Nanobody substitutions against a Nocardia monooxygenase

The starting design is a nanobody that sits against a helical stretch of its target, an antibiotic biosynthesis monooxygenase from Nocardia. Every structure and binding effect described here is computed, and none is measured.

Target sequence: MPNIQLSAVIEIRPEFIADFERTVDDLTTAAAAEPGLLEYRIWRDRTDPHRFLILERYLDQQALDTHRALPTVQAFVTALPTWLAISSRAALHTTEEFGTIPLNTAVPTQS

Starting nanobody: EVQLVESGGGLVQAGGSLRLSCVASGIGSRLQVMAWYRQPPGNERDWVATISDVMIKYADSVKGRFTVSRDNAKNTLYLQMNSLEPEDTATYYCWDVWRFIWGQGTLVTVSS

Predicted complex (target, then binder):
Amino acid sequence: MPNIQLSAVIEIRPEFIADFERTVDDLTTAAAAEPGLLEYRIWRDRTDPHRFLILERYLDQQALDTHRALPTVQAFVTALPTWLAISSRAALHTTEEFGTIPLNTAVPTQS
Amino acid sequence: EVQLVESGGGLVQAGGSLRLSCVASGIGSRLQVMAWYRQPPGNERDWVATISDVMIKYADSVKGRFTVSRDNAKNTLYLQMNSLEPEDTATYYCWDVWRFIWGQGTLVTVSS
Repeated sequence: MPNIQLSAVIEIRPEFIADFERTVDDLTTAAAAEPGLLEYRIWRDRTDPHRFLILERYLDQQALDTHRALPTVQAFVTALPTWLAISSRAALHTTEEFGTIPLNTAVPTQS
Repeated sequence: EVQLVESGGGLVQAGGSLRLSCVASGIGSRLQVMAWYRQPPGNERDWVATISDVMIKYADSVKGRFTVSRDNAKNTLYLQMNSLEPEDTATYYCWDVWRFIWGQGTLVTVSS
């Protein structure tokens, strides 16, 4: 069953940064109660303090639809256009998770 | 393939009215959170209004003069613009917030 992954690179107008961050913090905290919401994280660009990446991963389409119907999510998305700077960009992906690529961080030592 | 197409722009005298339309095609479902933006000549694109299932919001500069609405049966978003002023001159864009898709824009020119 493929997971659904969404990523959005958005730029927030300086006067709304605090409102935006507070709201996504609240949503991230609430995400722990959504059984089909596998990941909900926000990242800030190291070189542009007004630019953020929002990464969302859902078990399936039903989980995404359930998330989007929540009143708190609807309120957030309704407010978002007010907060956005001129050239926000987003990418919506549907992906299948191939699994985890193991990284071998230890080099065997000779005895 | 999802597309948004705006129409209804044109030249109008100050004090006049226009109604803009934004028709969505290829969406497979209904409109949800939609917004209007405008870009005055030589300026940045500015937010005008947002409509969702839970509320409607307007920029202060257009409150009382502009009305956003939608017809989900036709997948169409509307912007009724009344009492137009020269400062309302801009290219108007619709935006599907969930899909992050912009229309091509429709030009509104308000002459004094």

Numbering runs sequentially along each chain, without an antibody scheme. The nanobody's CDR2 loop lies over target Thr78, with Ser52 hydrogen bonding to it. Binder Ala35, Tyr37, Trp47 and Trp95 surround target Pro81, while Val33, Val97 and Trp98 cover target Val77. Binder Phe100 reaches target Ile10 and Ala90. Each variant is compared with the working design, initially this sequence, and all substitutions are in the binder.

Problem: What does Ser52His + Trp98Gln, in CDR2 and CDR3, do to predicted binding?

Solution: It is greatly reduced, and the variant cannot be placed reliably. Ser52 bonded to target Thr78, and Trp98 covered target Arg68, Val73 and Val77. Histidine may crowd the first site, and polar glutamine may be a poor cover for the valines.

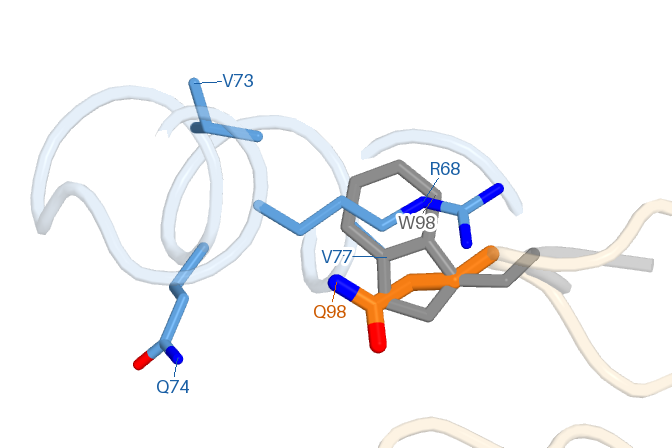
Trp98Gln near target Arg68, Val73 and Val77, with the old side chain gray, the new one orange and target residues blue. Throughout, dashed lines are the polar contacts of just the one model drawn; some don't hold up in repeat predictions, and the text doesn't count them.

Problem: How does Ala35Arg + Ser52Phe + Phe100Thr, spanning all three CDRs, fare?

Solution: The calculation strongly disfavors it and finds no dependable pose. Bulky side chains replace small ones facing target Pro81 and Thr78, while threonine removes the ring that met target Ile10, Arg89 and Ala90. Either crowding or lost nonpolar contact could be responsible.

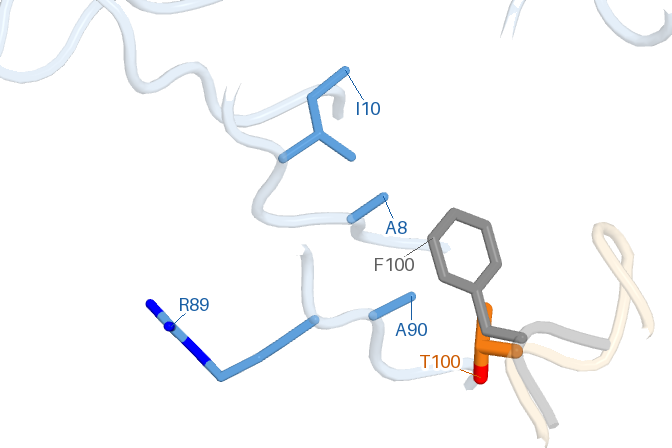
Phe100Thr near target Ile10, Arg89 and Ala90, overlaid on the earlier pose.

Problem: What follows from Thr50Trp + Lys57Ser in CDR2?

Solution: A large predicted loss follows, with the binding arrangement left uncertain. Both original residues touched target Thr78. Tryptophan may be too big there, and serine may be too short to reach.

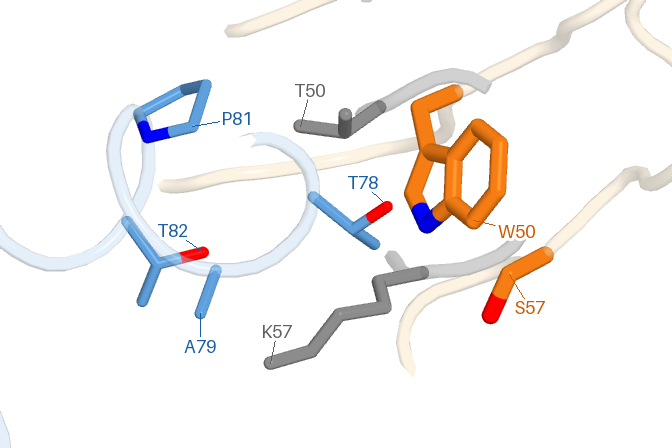
Thr50Trp + Lys57Ser near target Thr78, Pro81 and Thr82.

Problem: What is the effect of Ser52Val + Phe100Tyr, in CDR2 and CDR3?

Solution: The predicted effect is strongly negative, and no trustworthy complex emerges. Valine cannot make the side-chain hydrogen bond to target Thr78, and tyrosine brings a hydroxyl toward nonpolar target Ile10 and Ala90. Their costs cannot be separated.

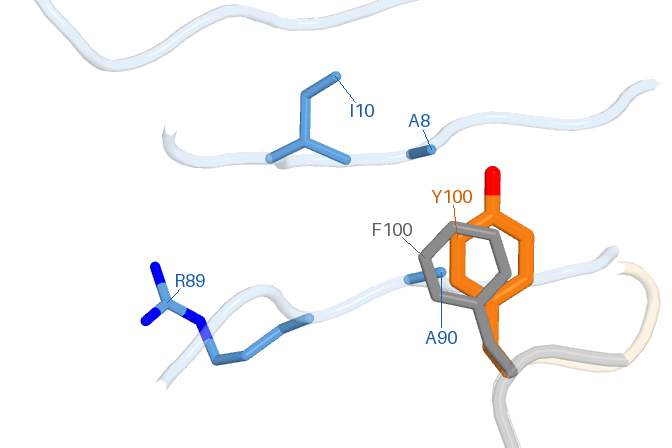
Phe100Tyr near target Ala8, Ile10 and Ala90, overlaid on the earlier pose.

Problem: How does Arg30Thr + Gln32Tyr + Met55Glu, in CDR1 and CDR2, compare?

Solution: It is predicted to bind more tightly and becomes the working design. Gln32 had no lasting contact, whereas Tyr32 bonds to the backbone of target Arg68 and lies against Gln74 and Val77. Position 30 stays off the target, and Glu55 touches target Thr78 as methionine did. Binder Trp98 trades target Val73 for Leu6 and Leu64. The tyrosine is a plausible contributor, though it is not tested alone.

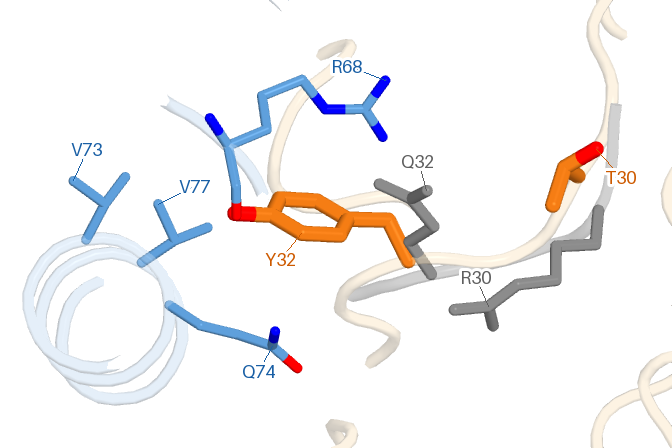
Arg30Thr + Gln32Tyr with target Arg68, Gln74 and Val77.

Problem: What happens with Val54Ile + Val97Leu, in CDR2 and CDR3?

Solution: Predicted binding is sharply reduced. Ile54 keeps target Gln74 and exchanges Pro71 for Ala75, while Leu97 still meets target Val77 and Pro81. Binder Tyr32 loses its hydrogen bond and its contacts with target Gln74 and Val77. The extra bulk may shift the loops, but the contacts do not explain so large an effect.

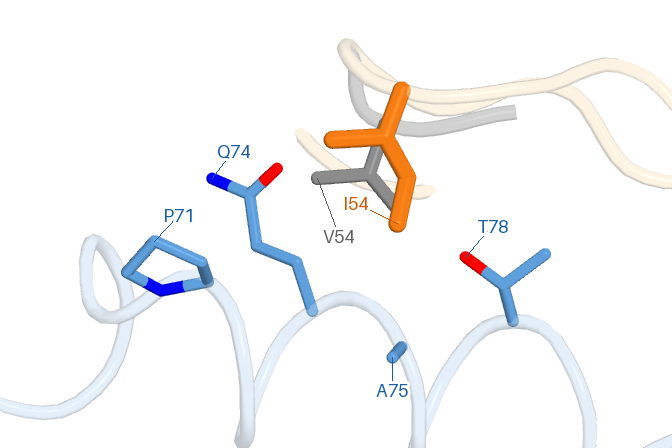
Val54Ile near target Pro71, Gln74 and Ala75.

Problem: How does the calculation treat Thr50Val + Trp98Phe, in CDR2 and CDR3?

Solution: It favors the pair, which is carried forward. Val50 keeps target Thr78 and adds Pro81, a nonpolar ring suited to a methyl group in place of a hydroxyl. Phe98 gives up target Leu6 and Leu64, covers Val73 along with Arg68 and Val77, and bonds to Arg68 through its own backbone. Binder Asp46 gains a salt bridge with target Arg13, although binder Tyr32 loses its hydrogen bond. A closer nonpolar fit may underlie the gain.

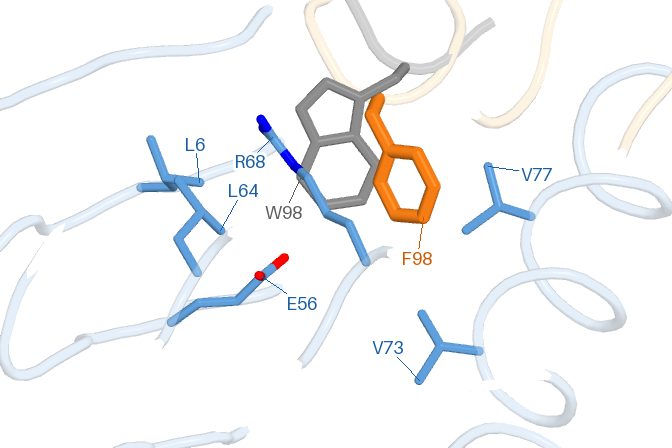
Trp98Phe among target Leu6, Leu64, Arg68, Val73 and Val77.

Problem: What does Ser52Pro + Val54Leu do in CDR2?

Solution: The predicted loss is large. Pro52 touches target Thr78 without the hydrogen bond, and Leu54 leaves target Pro71, Gln74 and Ala75. Binder Tyr32 and Val33 also shed contacts, so proline's rigid backbone may be disturbing the fit more widely.

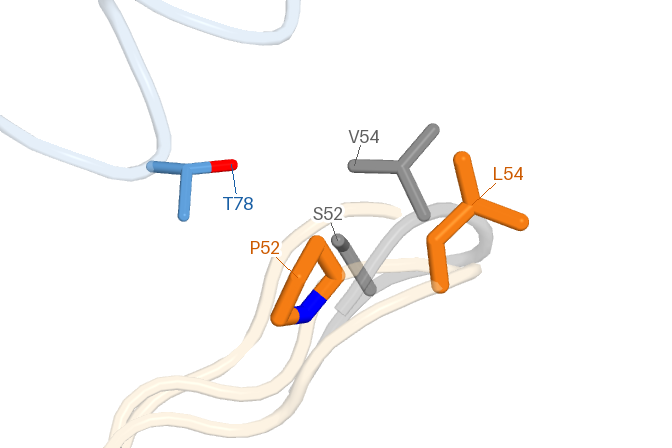
Ser52Pro + Val54Leu near target Thr78, with the old binder overlaid on the new pose.

Problem: How does Ser52His + Trp95Val, in CDR2 and CDR3, turn out?

Solution: It is predicted to bind far more weakly and has no well-defined position. The serine that bonded to target Thr78 is gone, as is the broad ring against target Leu84. Valine probably cannot fill the space that tryptophan leaves.

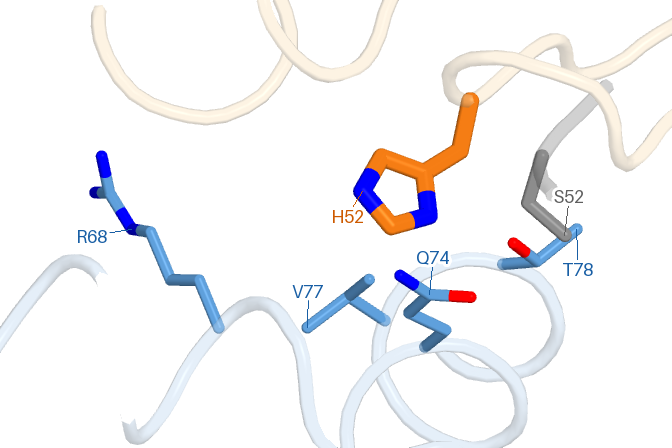
Ser52His near target Gln74, Val77 and Thr78.

Problem: What comes of Tyr32Glu + Val33Tyr + Val50Glu, in CDR1 and CDR2?

Solution: The variant is heavily disfavored by the calculation, and its placement is unreliable. Tyr32 touched target Arg68 and Ala69, Val33 met Gln74, Val77 and Thr78, and Val50 met Thr78 and Pro81. A large ring at 33 may not fit, and burying a charge at 50 is likely to be costly.

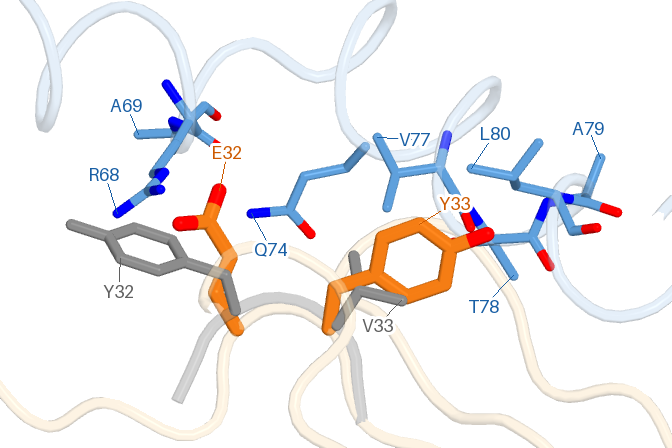
Tyr32Glu + Val33Tyr near target Arg68, Gln74 and Val77, overlaid on the earlier pose.

Problem: What is the result of Ser52Thr + Phe98Leu, in CDR2 and CDR3?

Solution: Predicted binding falls steeply. Thr52 has a hydroxyl, yet touches target Thr78 without bonding to it. Leu98 keeps target Arg68 and Val77 but loses Val73 and the backbone hydrogen bond. Binder Val33 also loses contacts, while binder Tyr37 gains a bond to the backbone of target Pro81. Exact shape seems to matter as well as chemical class.

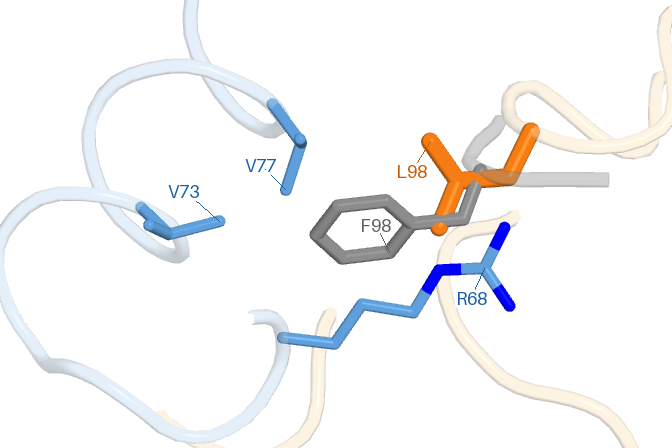
Phe98Leu near target Arg68, Val73 and Val77.

Problem: How does Val33Ile + Arg99Tyr, in CDR1 and CDR3, compare?

Solution: The predicted effect is negative. Tyr99 replaces a positive charge beside target Arg68 with a hydrogen bond, which looks helpful. However, Ile33 loses target Thr78, and binder Asp53 loses its hydrogen bonds to target Gln74. Those losses may outweigh the new bond.

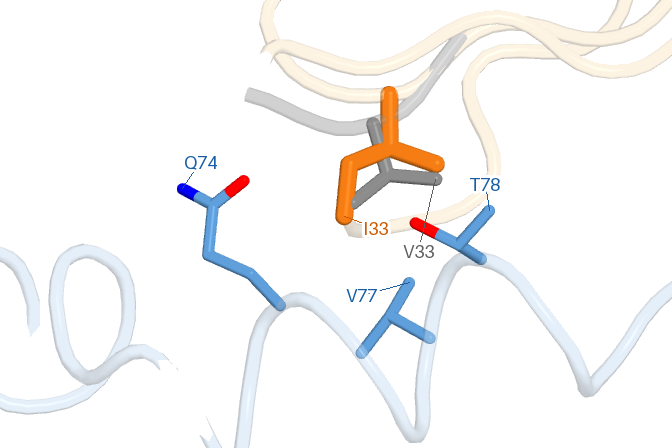
Val33Ile near target Gln74, Val77 and Thr78.

Problem: What does Tyr32Asp + Lys57Leu, in CDR1 and CDR2, do?

Solution: Predicted binding is improved, and this becomes the working design. Asp32 gives up tyrosine's contacts with target Arg68 and Ala69 and hydrogen bonds to Gln74. Leu57 keeps target Thr78 but leaves Ala79, and binder Val33 loses Gln74 and Thr78. A carboxylate suits the glutamine amide and leucine suits the threonine methyl, so either substitution could help.

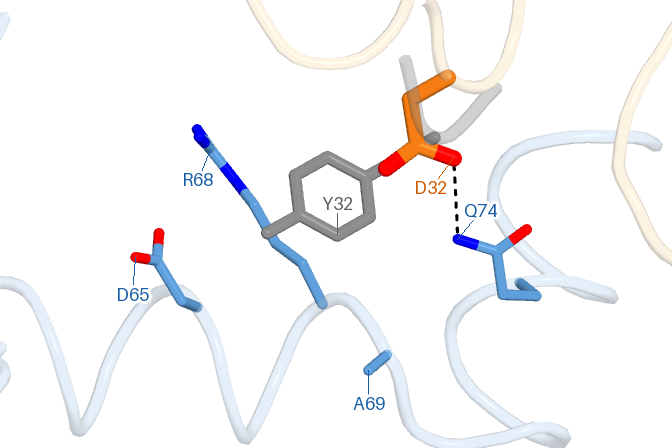
Tyr32Asp near target Arg68, Ala69 and Gln74.

Problem: What follows from Asp32Asn + Phe98Arg, in CDR1 and CDR3?

Solution: The variant is predicted to bind more weakly. Asn32 does not hold the bond to target Gln74. Arg98 bonds to the backbone of target Arg68, but brings a positive charge close to that arginine and leaves Val73. Repulsion and lost contacts may both contribute.

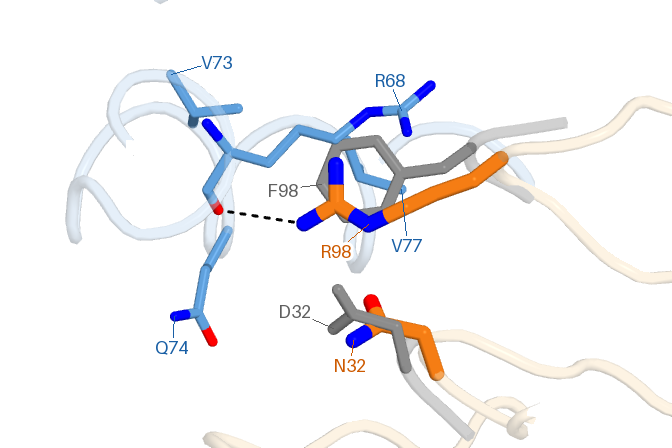
Asp32Asn + Phe98Arg near target Arg68, Val73 and Gln74.

Problem: How does Val54Tyr + Val97Tyr + Phe98Thr, in CDR2 and CDR3, fare?

Solution: It brings a large predicted loss. Tyr54 adds target Ala75 to Gln74, and Tyr97 trades target Pro81 for Leu80. Thr98 only grazes target Arg68 and leaves Val73 and Val77, while binder Trp47 loses target Pro81. The new rings apparently cannot make up for this thinner nonpolar cover.

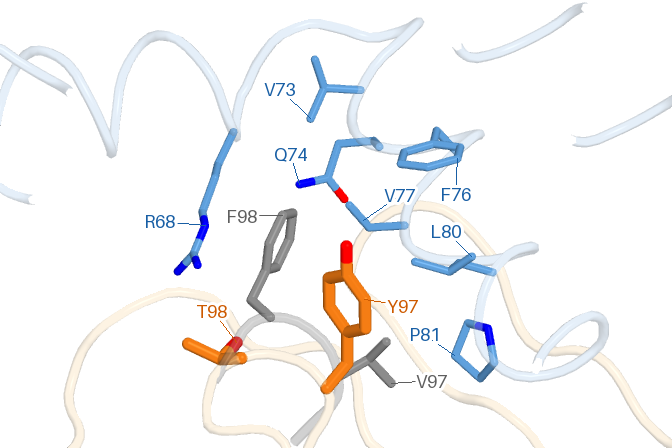
Val97Tyr + Phe98Thr near target Val73, Val77, Leu80 and Pro81.

Problem: What is the effect of Val54Lys + Arg99Leu, in CDR2 and CDR3?

Solution: Predicted binding is essentially unchanged, so the working design stays. Lys54 loses valine's contact with target Gln74. Leu99 removes the charge beside target Arg68 but only brushes it and Leu92. The effects may cancel, or both may be small.

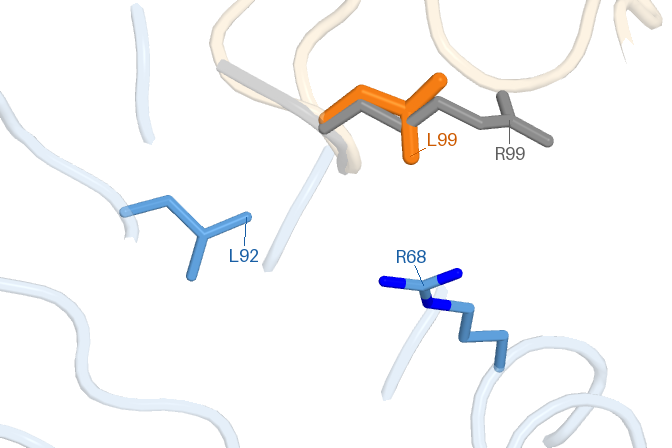
Arg99Leu near target Arg68 and Leu92.

The best design overall carries Arg30Thr + Gln32Asp + Thr50Val + Met55Glu + Lys57Leu + Trp98Phe. It has a confidently modelled interface and is predicted to bind far more tightly than the start.

Its sequence: EVQLVESGGGLVQAGGSLRLSCVASGIGSTLDVMAWYRQPPGNERDWVAVISDVEILYADSVKGRFTVSRDNAKNTLYLQMNSLEPEDTATYYCWDVFRFIWGQGTLVTVSS

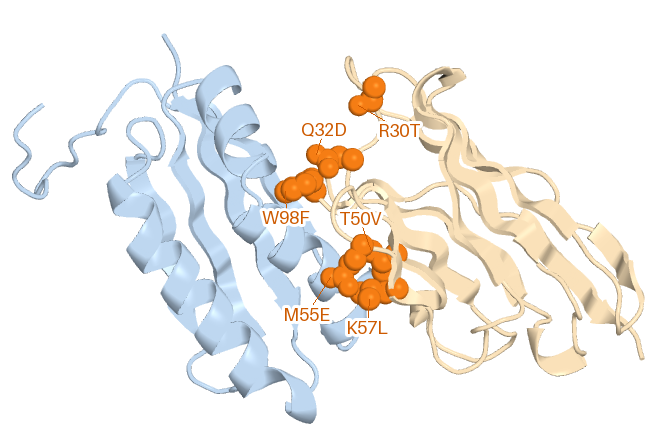
The whole complex, with the target pale blue, the binder pale orange and side chains that differ from the start as orange spheres.

The predictions favor close nonpolar cover of the target's helical face. This means a phenylalanine at binder position 98 over Val73 and Val77, compact valines at 33, 50 and 97, and Trp47 and Trp95 around Pro81. Leu57 sits against target Thr78, and Phe100 covers the strand residues Ala8, Ile10, Ala91 and Leu92. The favored polar links are binder Ser52 to target Thr78, Asp32 to Gln74, Asp46 to Arg13 and Tyr37 to Ser87.

The predictions argue against replacing Ser52, since every variant that does so suffers a large loss. They also disfavor variants with more bulk at 33, 35 or 97, a large or charged residue at 50, or a nonaromatic one at 98. Because substitutions always come in groups, these preferences are inferences about each position.